# Design review: an antibody Fv against VapC9 from Candidatus Micrarchaeota

The starting design is an antibody Fv that spans a helical face and a neighbouring loop of the VapC9 PIN-like domain-containing protein from Candidatus Micrarchaeota. Every structure and binding outcome here is a computational prediction, not a measurement.

Target sequence: MLEAVLDTNFLMLAHQFHVDIFGELRELLGGYKAVTCEGVIRELQRLSLEKGDDSAAARYALKMLKMREVEVKSNAGEVDEWILEYCAKKGAVACTVDKELVEKLKKEGVRVVVLRGKSRLQLA

Starting Fv: VH: EVKLVESGGGLVQPGGSLTLSCATSGFTFSKYDMYWVRQTPEKRLEWVAYIDHSGSEKYYSDAVKGRFTISRDNAKNTLFLQMSRLKSEDTAVYYCARVQSFVASYWGQGTSVTVSS VL: DVVMTQTPLSLPVSLGDQASISCRSSQSLELLYLFSYVHWYLQKPGQSPKLLIYKTSNRFSGVPDRFSGSGSGTDFTLKISRVEAEDLGVYFCSQNGYFFSVTFGGGTKLEIK

Here is the predicted structure of the unmutated complex.
């Protein structure tokens, strides 16, 4: 089954702009399984300890990952490096808004979903 | 084979300082977060400090904040704990541990620290 | 602060017995932290702790299937289906709060009658 890998900022911006990322991913990809890694959980937990809008978005993202039972893969090292290697090796789709990571993913032939404007998901 | 070896323990007086080292091998050290955990003479386990894989993020238990400093040298595969203003309640066996899946997955053999006048 | 309470403090057994060790948290870990779980360690005499069970029920690499973990909310259990001599020692439960912190239970000594 096709996997869609969710990064930290992608999850947080979906909350901020009220985008149903799971519904939008189904429209773009059809059958897929959402996954993330332990590094993303750690980044969200760290952000949830801060004050302000980032903390609220991070707490929402953690709850969403739990409620949707998104599979959490074990990882080591930097999150971006893991996403790049995992998606290239598994043929997974990457979901990120980090422009530098998007460019690296495209160079490896990985399909990338981004947030377009403030309202919808799109293949980049 | 994952291997963690602590050293630098010993006897110190209250208010003294000591630096512990943890030499690692058998895994890519620079990819793993690390803990220091101590075991008191009463055999209770207490988390002491955490450092992320890059060395940029550090967290401490309330018991040691402001007195202990965790650090790492990824080029030498070594973790450190600099301890200052030591108290009798810091007496313990100190373990380094590799973090995986939110848990201390591999532990060293420990090094003994005794703070006594 | 979350307190982890283990019972019993000492558990005398005969080889081949089933053993059960309880760990109770003072607050529900799922409600307090999300992605917070109970983990189990064995410390054999003269050795450092070794991980047995992580995330409540997952056996760590090389851990025999006679070890099982279960629980939810505030109540967690480690079971050993048939105790062997190599299983003797002190068992600790722990929980992670966030990714960087750990709270340990007080330990349960598994020993021969």
């Amino acid at each position: 089954m096709l996997e869609a890998v969710l990064d930290t900022n992608f999850l947080m911006l979906a909350h901020q702009f009220h985008v149903d990322i799971f519904g939008e991913l189904r429209e773009l990809l059809g059958g897929y399984k959402a996954v993330t890694c332990e590094g993303v959980i750690r980044e969200l937990q760290r952000l949830s300890l801060e004050k302000g809008d980032d903390s609220a978005a991070a707490r929402y993202a953690l709850k969403m990952l739990k409620m949707r039972e998104v599979e959490v893969k074990s990882n080591a090292g930097e999150v971006d490096e893991w996403i790049l290697e995992y998606c290239a090796k598994k043929g997974a789709v990457a979901c990120t808004v980090d422009k530098e990571l998007v460019e690296k993913l495209k160079k490896e032939g990985v399909r990338v979903v981004v947030l377009r404007g403030k309202s919808r998901l799109q293949l980049a | 084979e994952v291997k963690l070896v602590e050293s630098g323990g010993g006897l110190v007086q209250p208010g003294g300082s000591l630096t512990l080292s943890c030499a690692t091998s058998g895994f890519t050290f620079s990819k793993y977060d690390m803990y220091w955990v101590r075991q008191t003479p009463e055999k209770r386990l207490e988390w002491v400090a955490y450092i992320d894989h890059s060395g940029s993020e550090k967290y401490y238990s309330d018991a040691v904040k402001g007195r202990f400093t965790i650090s790492r040298d990824n080029a030498k595969n070594t973790l450190f704990l600099q301890m200052s203003r030591l108290k009798s309640e810091d007496t313990a066996v100190y373990y380094c541990a590799r973090v995986q899946s939110f848990v201390a997955s591999y532990w060293g053999q420990g090094t003994s620290v005794t703070v006594s006048s | 602060d979350v307190v982890m309470t283990q019972t019993p403090l000492s558990l005398p057994v005969s080889l081949g017995d089933q053993a059960s060790i309880s760990c109770r948290s003072s607050q529900s870990l799922e409600l307090l932290y999300l992605f917070s779980y109970v983990h189990w360690y064995l410390q054999k005499p003269g050795q450092s702790p070794k991980l047995l069970i992580y995330k409540t029920s997952n056996r760590f690499s090389g851990v025999p299937d006679r070890f099982s973990g279960s629980g939810s909310g505030t109540d967690f259990t480690l079971k050993i289906s048939r105790v062997e001599a190599e299983d003797l020692g002190v068992y600790f439960c722990s929980q992670n709060g966030y990714f960087f912190s750990v709270t340990f239970g007080g330990g349960t000594k598994l020993e021969i009658k």

Numbering is sequential along each chain, rather than by an antibody scheme. Heavy-chain Lys31, Tyr32 and His53 meet the target's Ala76–Glu78 loop. Heavy-chain Asp33 and Glu57 pair with target Arg42 and Arg46, while heavy-chain Ser101 and Phe102 and light-chain Lys55 gather around target Glu38. Light-chain Leu34 and Phe35 cover the helical surface around target Leu62, and light-chain Tyr98, Phe99 and Phe100 lie near target Gln45 and Leu49.

Each candidate is compared with its parent, the best design so far.

## 1. Heavy-chain Tyr32Lys

The Tyr32Lys candidate is predicted to perform far worse than the parent. The CDR-H1 tyrosine rests against target Ala76, whereas lysine finds no lasting contact. A flat ring probably covers this small nonpolar residue better than a flexible, charged chain.

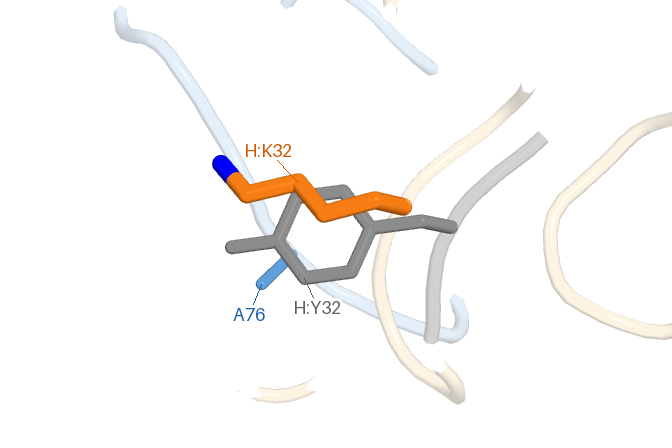
Heavy-chain Tyr32Lys beside target Ala76, with the old side chain gray, the new one orange and target residues blue. The close-ups each come from a single predicted structure, whose polar contacts are dashed; the text follows the consensus of the predictions, so the two can differ.

## 2. Heavy-chain Asp33Gln + Phe102Tyr + light-chain Leu34Val + Phe99Tyr

These four substitutions give a much looser predicted binder. In the parent, Asp33 forms a salt bridge with target Arg42, and Phe102, Leu34 and Phe99 all lie against the target's helices. The candidate cannot be placed reliably, and no single substitution can be blamed.

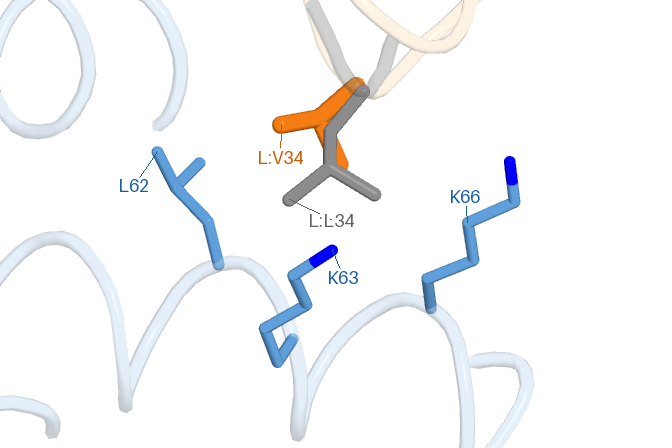
Light-chain Leu34Val with target Leu62, Lys63 and Lys66.

## 3. Heavy-chain Glu57Asp

Glu57Asp is computed to stabilize binding. The shorter CDR-H2 acid keeps the salt bridge to target Arg46 but no longer lies along that side chain. Elsewhere, light-chain Leu34 gains contact with target Lys66. Aspartate may hold the charge pair with less flexibility, though the contacts do not establish this. This candidate becomes the parent.

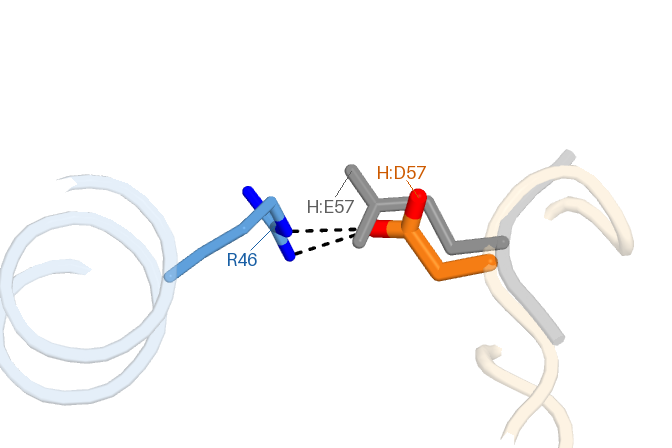
Heavy-chain Glu57Asp with target Arg46.

## 4. Light-chain Phe35Ile

Phe35Ile makes for a far worse predicted binder. The CDR-L1 phenylalanine nestles among target Ile41, Leu62, Leu65 and Lys66. Isoleucine only grazes target Ile41 and Gln45, and light-chain Leu34 loses target Lys63. Being hydrophobic is apparently not enough: this patch seems to need the ring's reach and breadth.

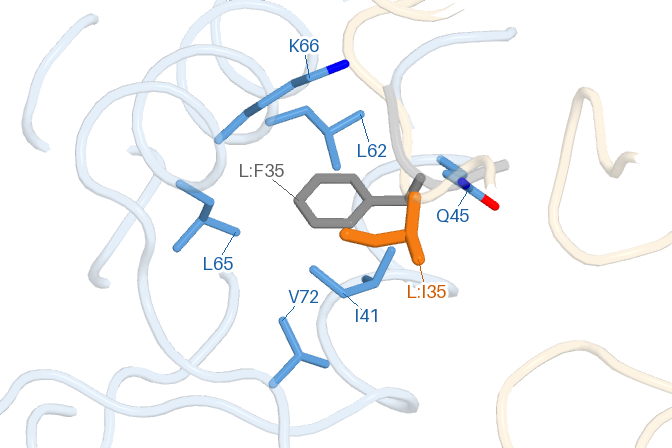
Light-chain Phe35Ile among target Ile41, Gln45, Leu62, Leu65, Lys66 and Val72.

## 5. Light-chain Phe35Glu

With Phe35Glu in place, the modelled Fv engages the target far worse than the parent does. No dependable binding arrangement emerges. Glutamate removes the ring and brings a charge to a largely nonpolar patch, a cost that nearby target Lys66 apparently cannot offset.

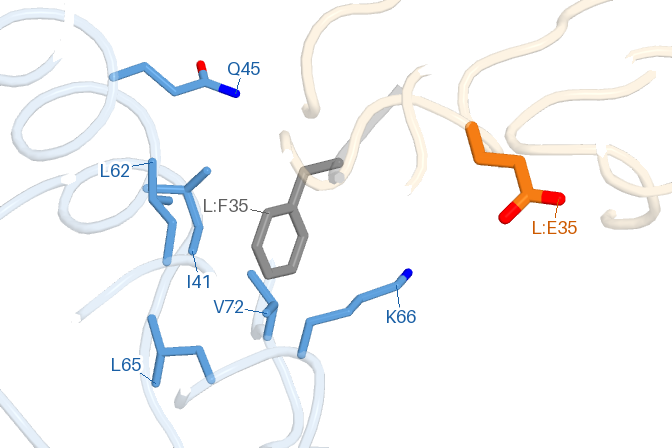
Light-chain Phe35Glu, laid onto the parent's pose, with target Ile41, Gln45, Leu62, Leu65, Lys66 and Val72.

## 6. Heavy-chain Asp57Tyr + Tyr59Phe + light-chain Phe35Val + Tyr98Thr

This candidate is expected to be a much weaker binder than the parent. Tyr57 replaces the salt bridge to target Arg46 with a hydrogen bond and packing, while position 59 stays marginal. Val35 only brushes the target, and Thr98 gives up the tyrosine's packing on target Gln45 and Leu49. Light-chain Leu34 shifts from target Leu62 and Lys63 to Ile41 and Leu65. Losing Phe35 could explain the result, but its share is not isolated.

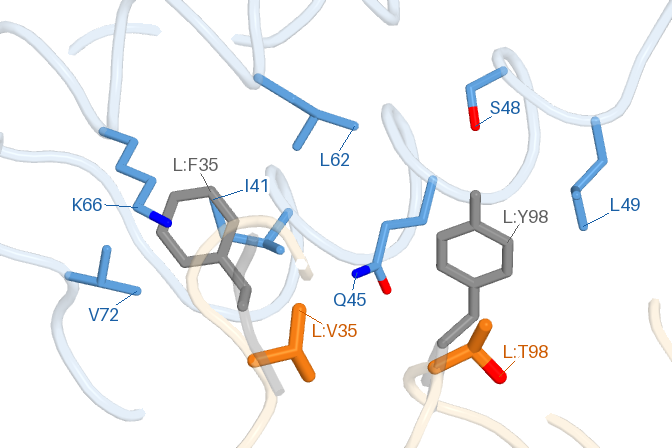
Light-chain Phe35Val + Tyr98Thr with target Ile41, Gln45, Ser48, Leu49, Leu62, Lys66 and Val72.

## 7. Light-chain Phe99Met

The Phe99Met candidate performs far worse than the parent in the prediction. The CDR-L3 ring spans target Arg42, Gln45 and Arg46, while methionine retains only Arg42. A broad aromatic face probably covers these long side chains better than a narrow, flexible one.

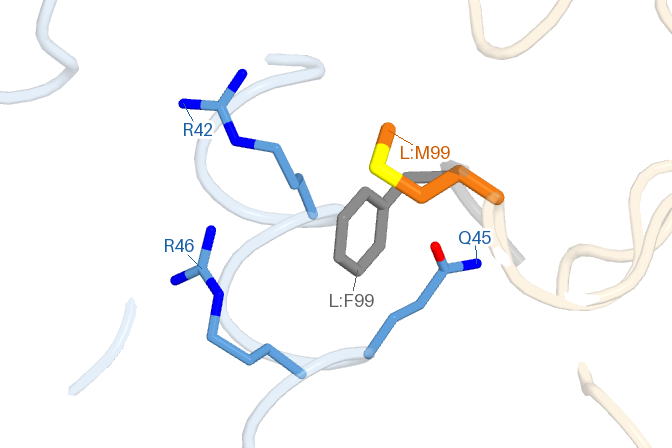
Light-chain Phe99Met with target Arg42, Gln45 and Arg46.

## 8. Heavy-chain Tyr50Phe

Tyr50Phe leaves predicted binding about level with the parent's. The CDR-H2 tyrosine just reaches target Arg42, and phenylalanine has no persistent contact. The hydroxyl seems to contribute little in this setting, and the parent is kept.

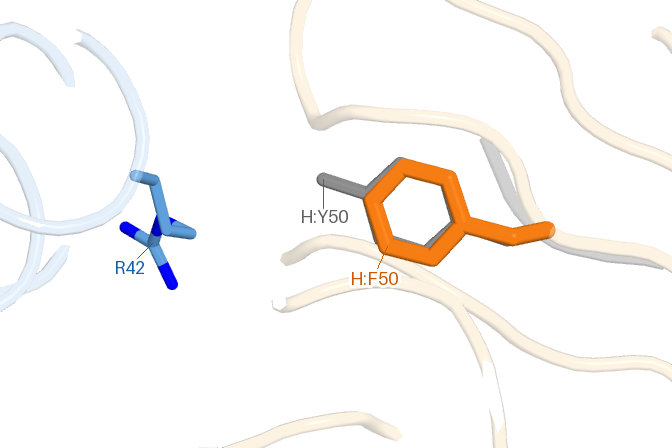
Heavy-chain Tyr50Phe near target Arg42.

## 9. Heavy-chain Ser101Lys

Ser101Lys is computed to be strongly destabilizing for binding. In the parent, this CDR-H3 serine hydrogen-bonds to target Glu38 and Ser74, with a further backbone hydrogen bond to Glu38. Lysine scarcely meets either, and light-chain Phe99 loses its packing on target Gln45 and Arg46. Although its charge complements Glu38, lysine is probably too long for this close polar fit.

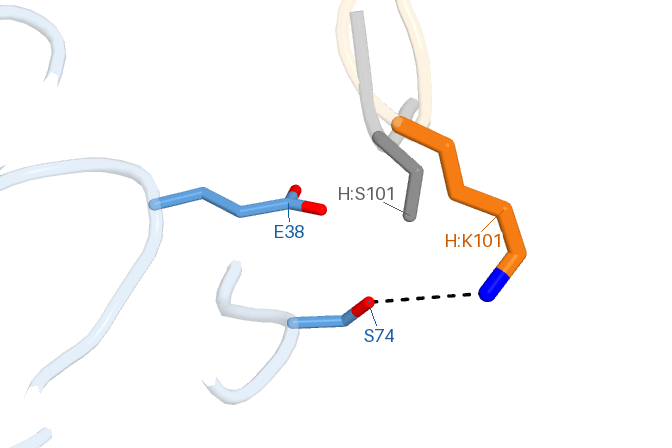
Heavy-chain Ser101Lys with target Glu38 and Ser74.

## 10. Light-chain Tyr33Leu

Tyr33Leu makes for a worse predicted binder. Neither residue holds a contact with the target from this CDR-L1 position. Yet light-chain Tyr98 loses target Gln45 and Phe99 loses Gln45 and Arg46, while light-chain Phe100 picks up target Arg42. The tyrosine may help position the light-chain loops indirectly.

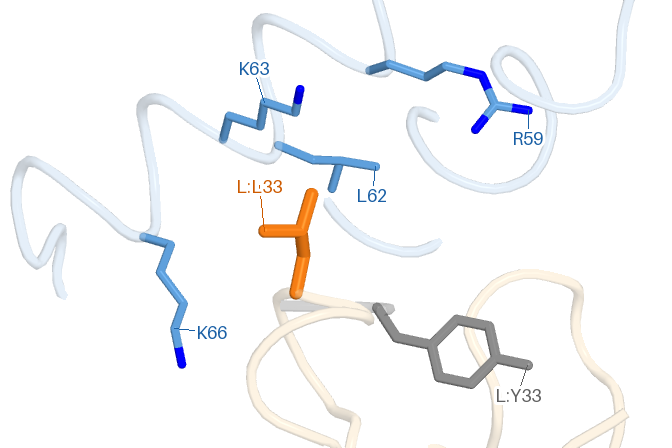
Light-chain Tyr33Leu near target Arg59, Leu62, Lys63 and Lys66, with the parent laid onto the candidate's pose.

## 11. Heavy-chain Asp52Tyr

With Asp52Tyr in place, the target is predicted to be engaged better than by the parent. The CDR-H2 aspartate has no stable contact, whereas tyrosine lies against target Arg42, and heavy-chain Tyr50 now hydrogen-bonds to the same arginine. Aromatic rings pack well against arginine, which plausibly explains the gain. This candidate becomes the parent.

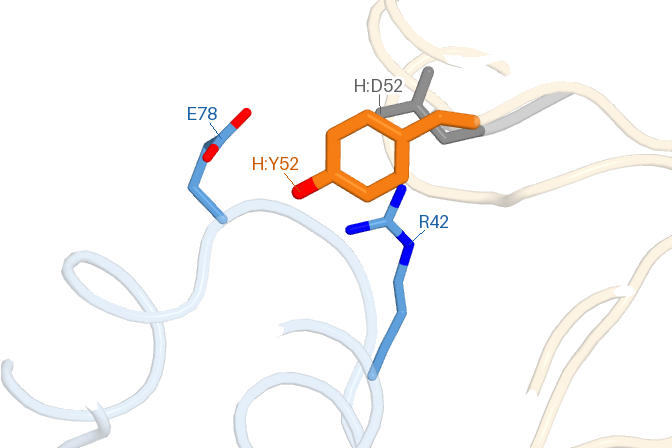
Heavy-chain Asp52Tyr with target Arg42 and Glu78.

## 12. Heavy-chain His53Leu + light-chain Leu34Gly + Thr56Val + Val102Ala

Versus the parent, this candidate is probably the weaker binder, according to the prediction. Leu53 still lies on target Gly77 and Glu78 but cannot make histidine's hydrogen bond to Glu78, although heavy-chain Tyr52 gains one. Gly34 abandons the packing on target Leu62 and Lys63. Light-chain positions 56 and 102 stay off the target. Either lost interaction could matter, but the effects cannot be separated.

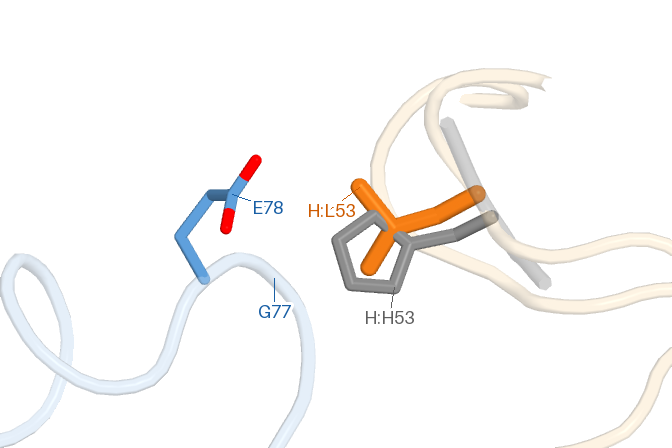
Heavy-chain His53Leu with target Gly77 and Glu78.

## 13. Heavy-chain Tyr52Gln + Asp57Gln + Gln100Tyr + Ser101Arg

Together these substitutions give a far looser predicted binder. They remove the ring on target Arg42 and the acid now bridging Arg42 and Arg46, and they enlarge two CDR-H3 residues near target Ser74. The resulting complex is too uncertain to assign contacts. Arg101 echoes the unfavorable Lys101, but any of the four may contribute.

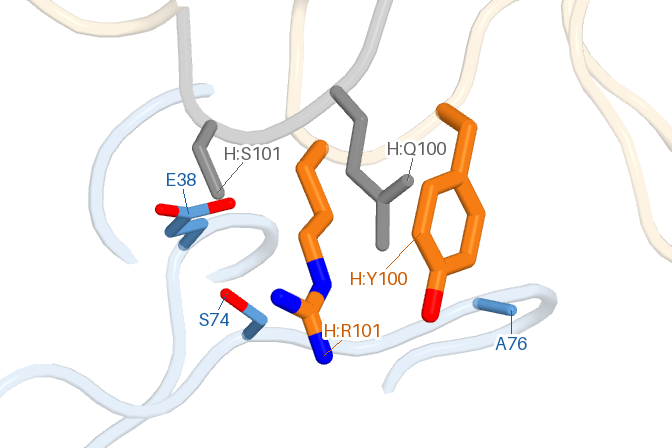
Heavy-chain Ser101Arg + Gln100Tyr with target Glu38, Ser74 and Ala76.

## 14. Heavy-chain Asp57Glu + Val103Met + Ser105Asp + light-chain Tyr98Leu

This combination is computed to stabilize binding. Glu57 restores the starting residue and keeps the salt bridges to target Arg42 and Arg46, and Leu98 preserves the packing on target Gln45 and Leu49. Positions 103 and 105 in CDR-H3 remain out of contact, and heavy-chain Ser101 loses its backbone hydrogen bond to target Glu38. The contacts do not explain the gain, and no one substitution earns the credit. All four are carried forward.

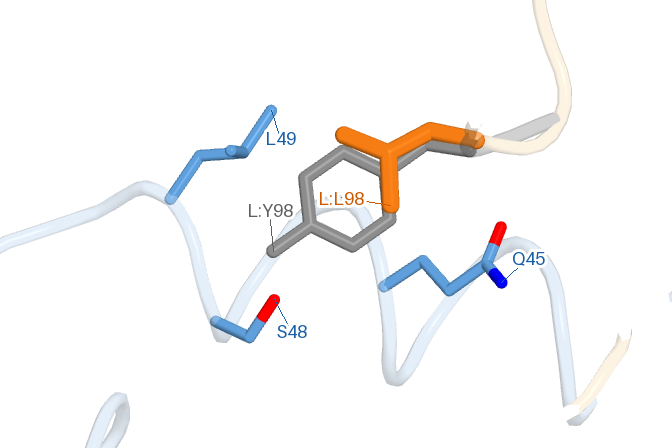
Light-chain Tyr98Leu with target Gln45, Ser48 and Leu49.

## The best design

Candidate 14 is the best overall, with a confidently modelled interface and far better predicted binding than the start. It carries heavy-chain Asp52Tyr + Val103Met + Ser105Asp and light-chain Tyr98Leu.

Final Fv: VH: EVKLVESGGGLVQPGGSLTLSCATSGFTFSKYDMYWVRQTPEKRLEWVAYIYHSGSEKYYSDAVKGRFTISRDNAKNTLFLQMSRLKSEDTAVYYCARVQSFMADYWGQGTSVTVSS VL: DVVMTQTPLSLPVSLGDQASISCRSSQSLELLYLFSYVHWYLQKPGQSPKLLIYKTSNRFSGVPDRFSGSGSGTDFTLKISRVEAEDLGVYFCSQNGLFFSVTFGGGTKLEIK

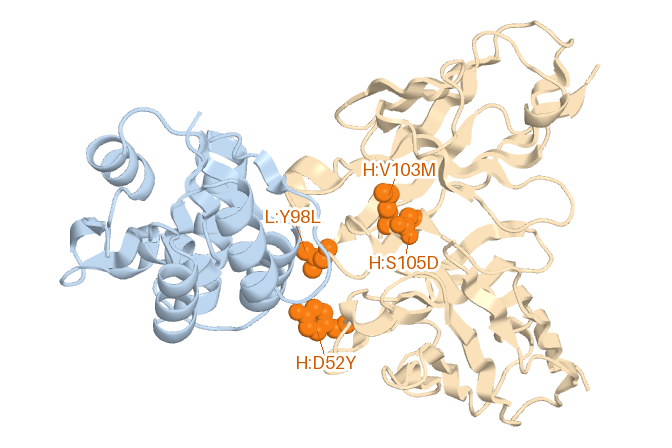
The final complex, with the target pale blue, the binder pale orange and side chains that differ from the start as orange spheres.

## What the target wants

The predictions favor broad aromatic side chains at light-chain 35, against target Ile41, Leu62, Leu65 and Lys66, and at light-chain 99, across target Arg42, Gln45 and Arg46. They also favor tyrosine at heavy-chain 52 on target Arg42 and at heavy-chain 32 on target Ala76. Light-chain 98 accepts tyrosine or leucine.

Among polar contacts, they favor a small hydrogen-bonding serine at heavy-chain 101, beside target Glu38 and Ser74, and an acid at heavy-chain 57 facing the target's arginines, with the better length perhaps depending on its neighbours. Heavy-chain His53 and Phe102 and light-chain Leu34 and Lys55 remain in the interface, though none is tested alone.

The predictions argue against aliphatic or charged replacements for light-chain Phe35, methionine at light-chain 99, lysine at heavy-chain 32 and long basic residues at heavy-chain 101. They also favor keeping light-chain Tyr33, even though it makes no lasting contact with the target.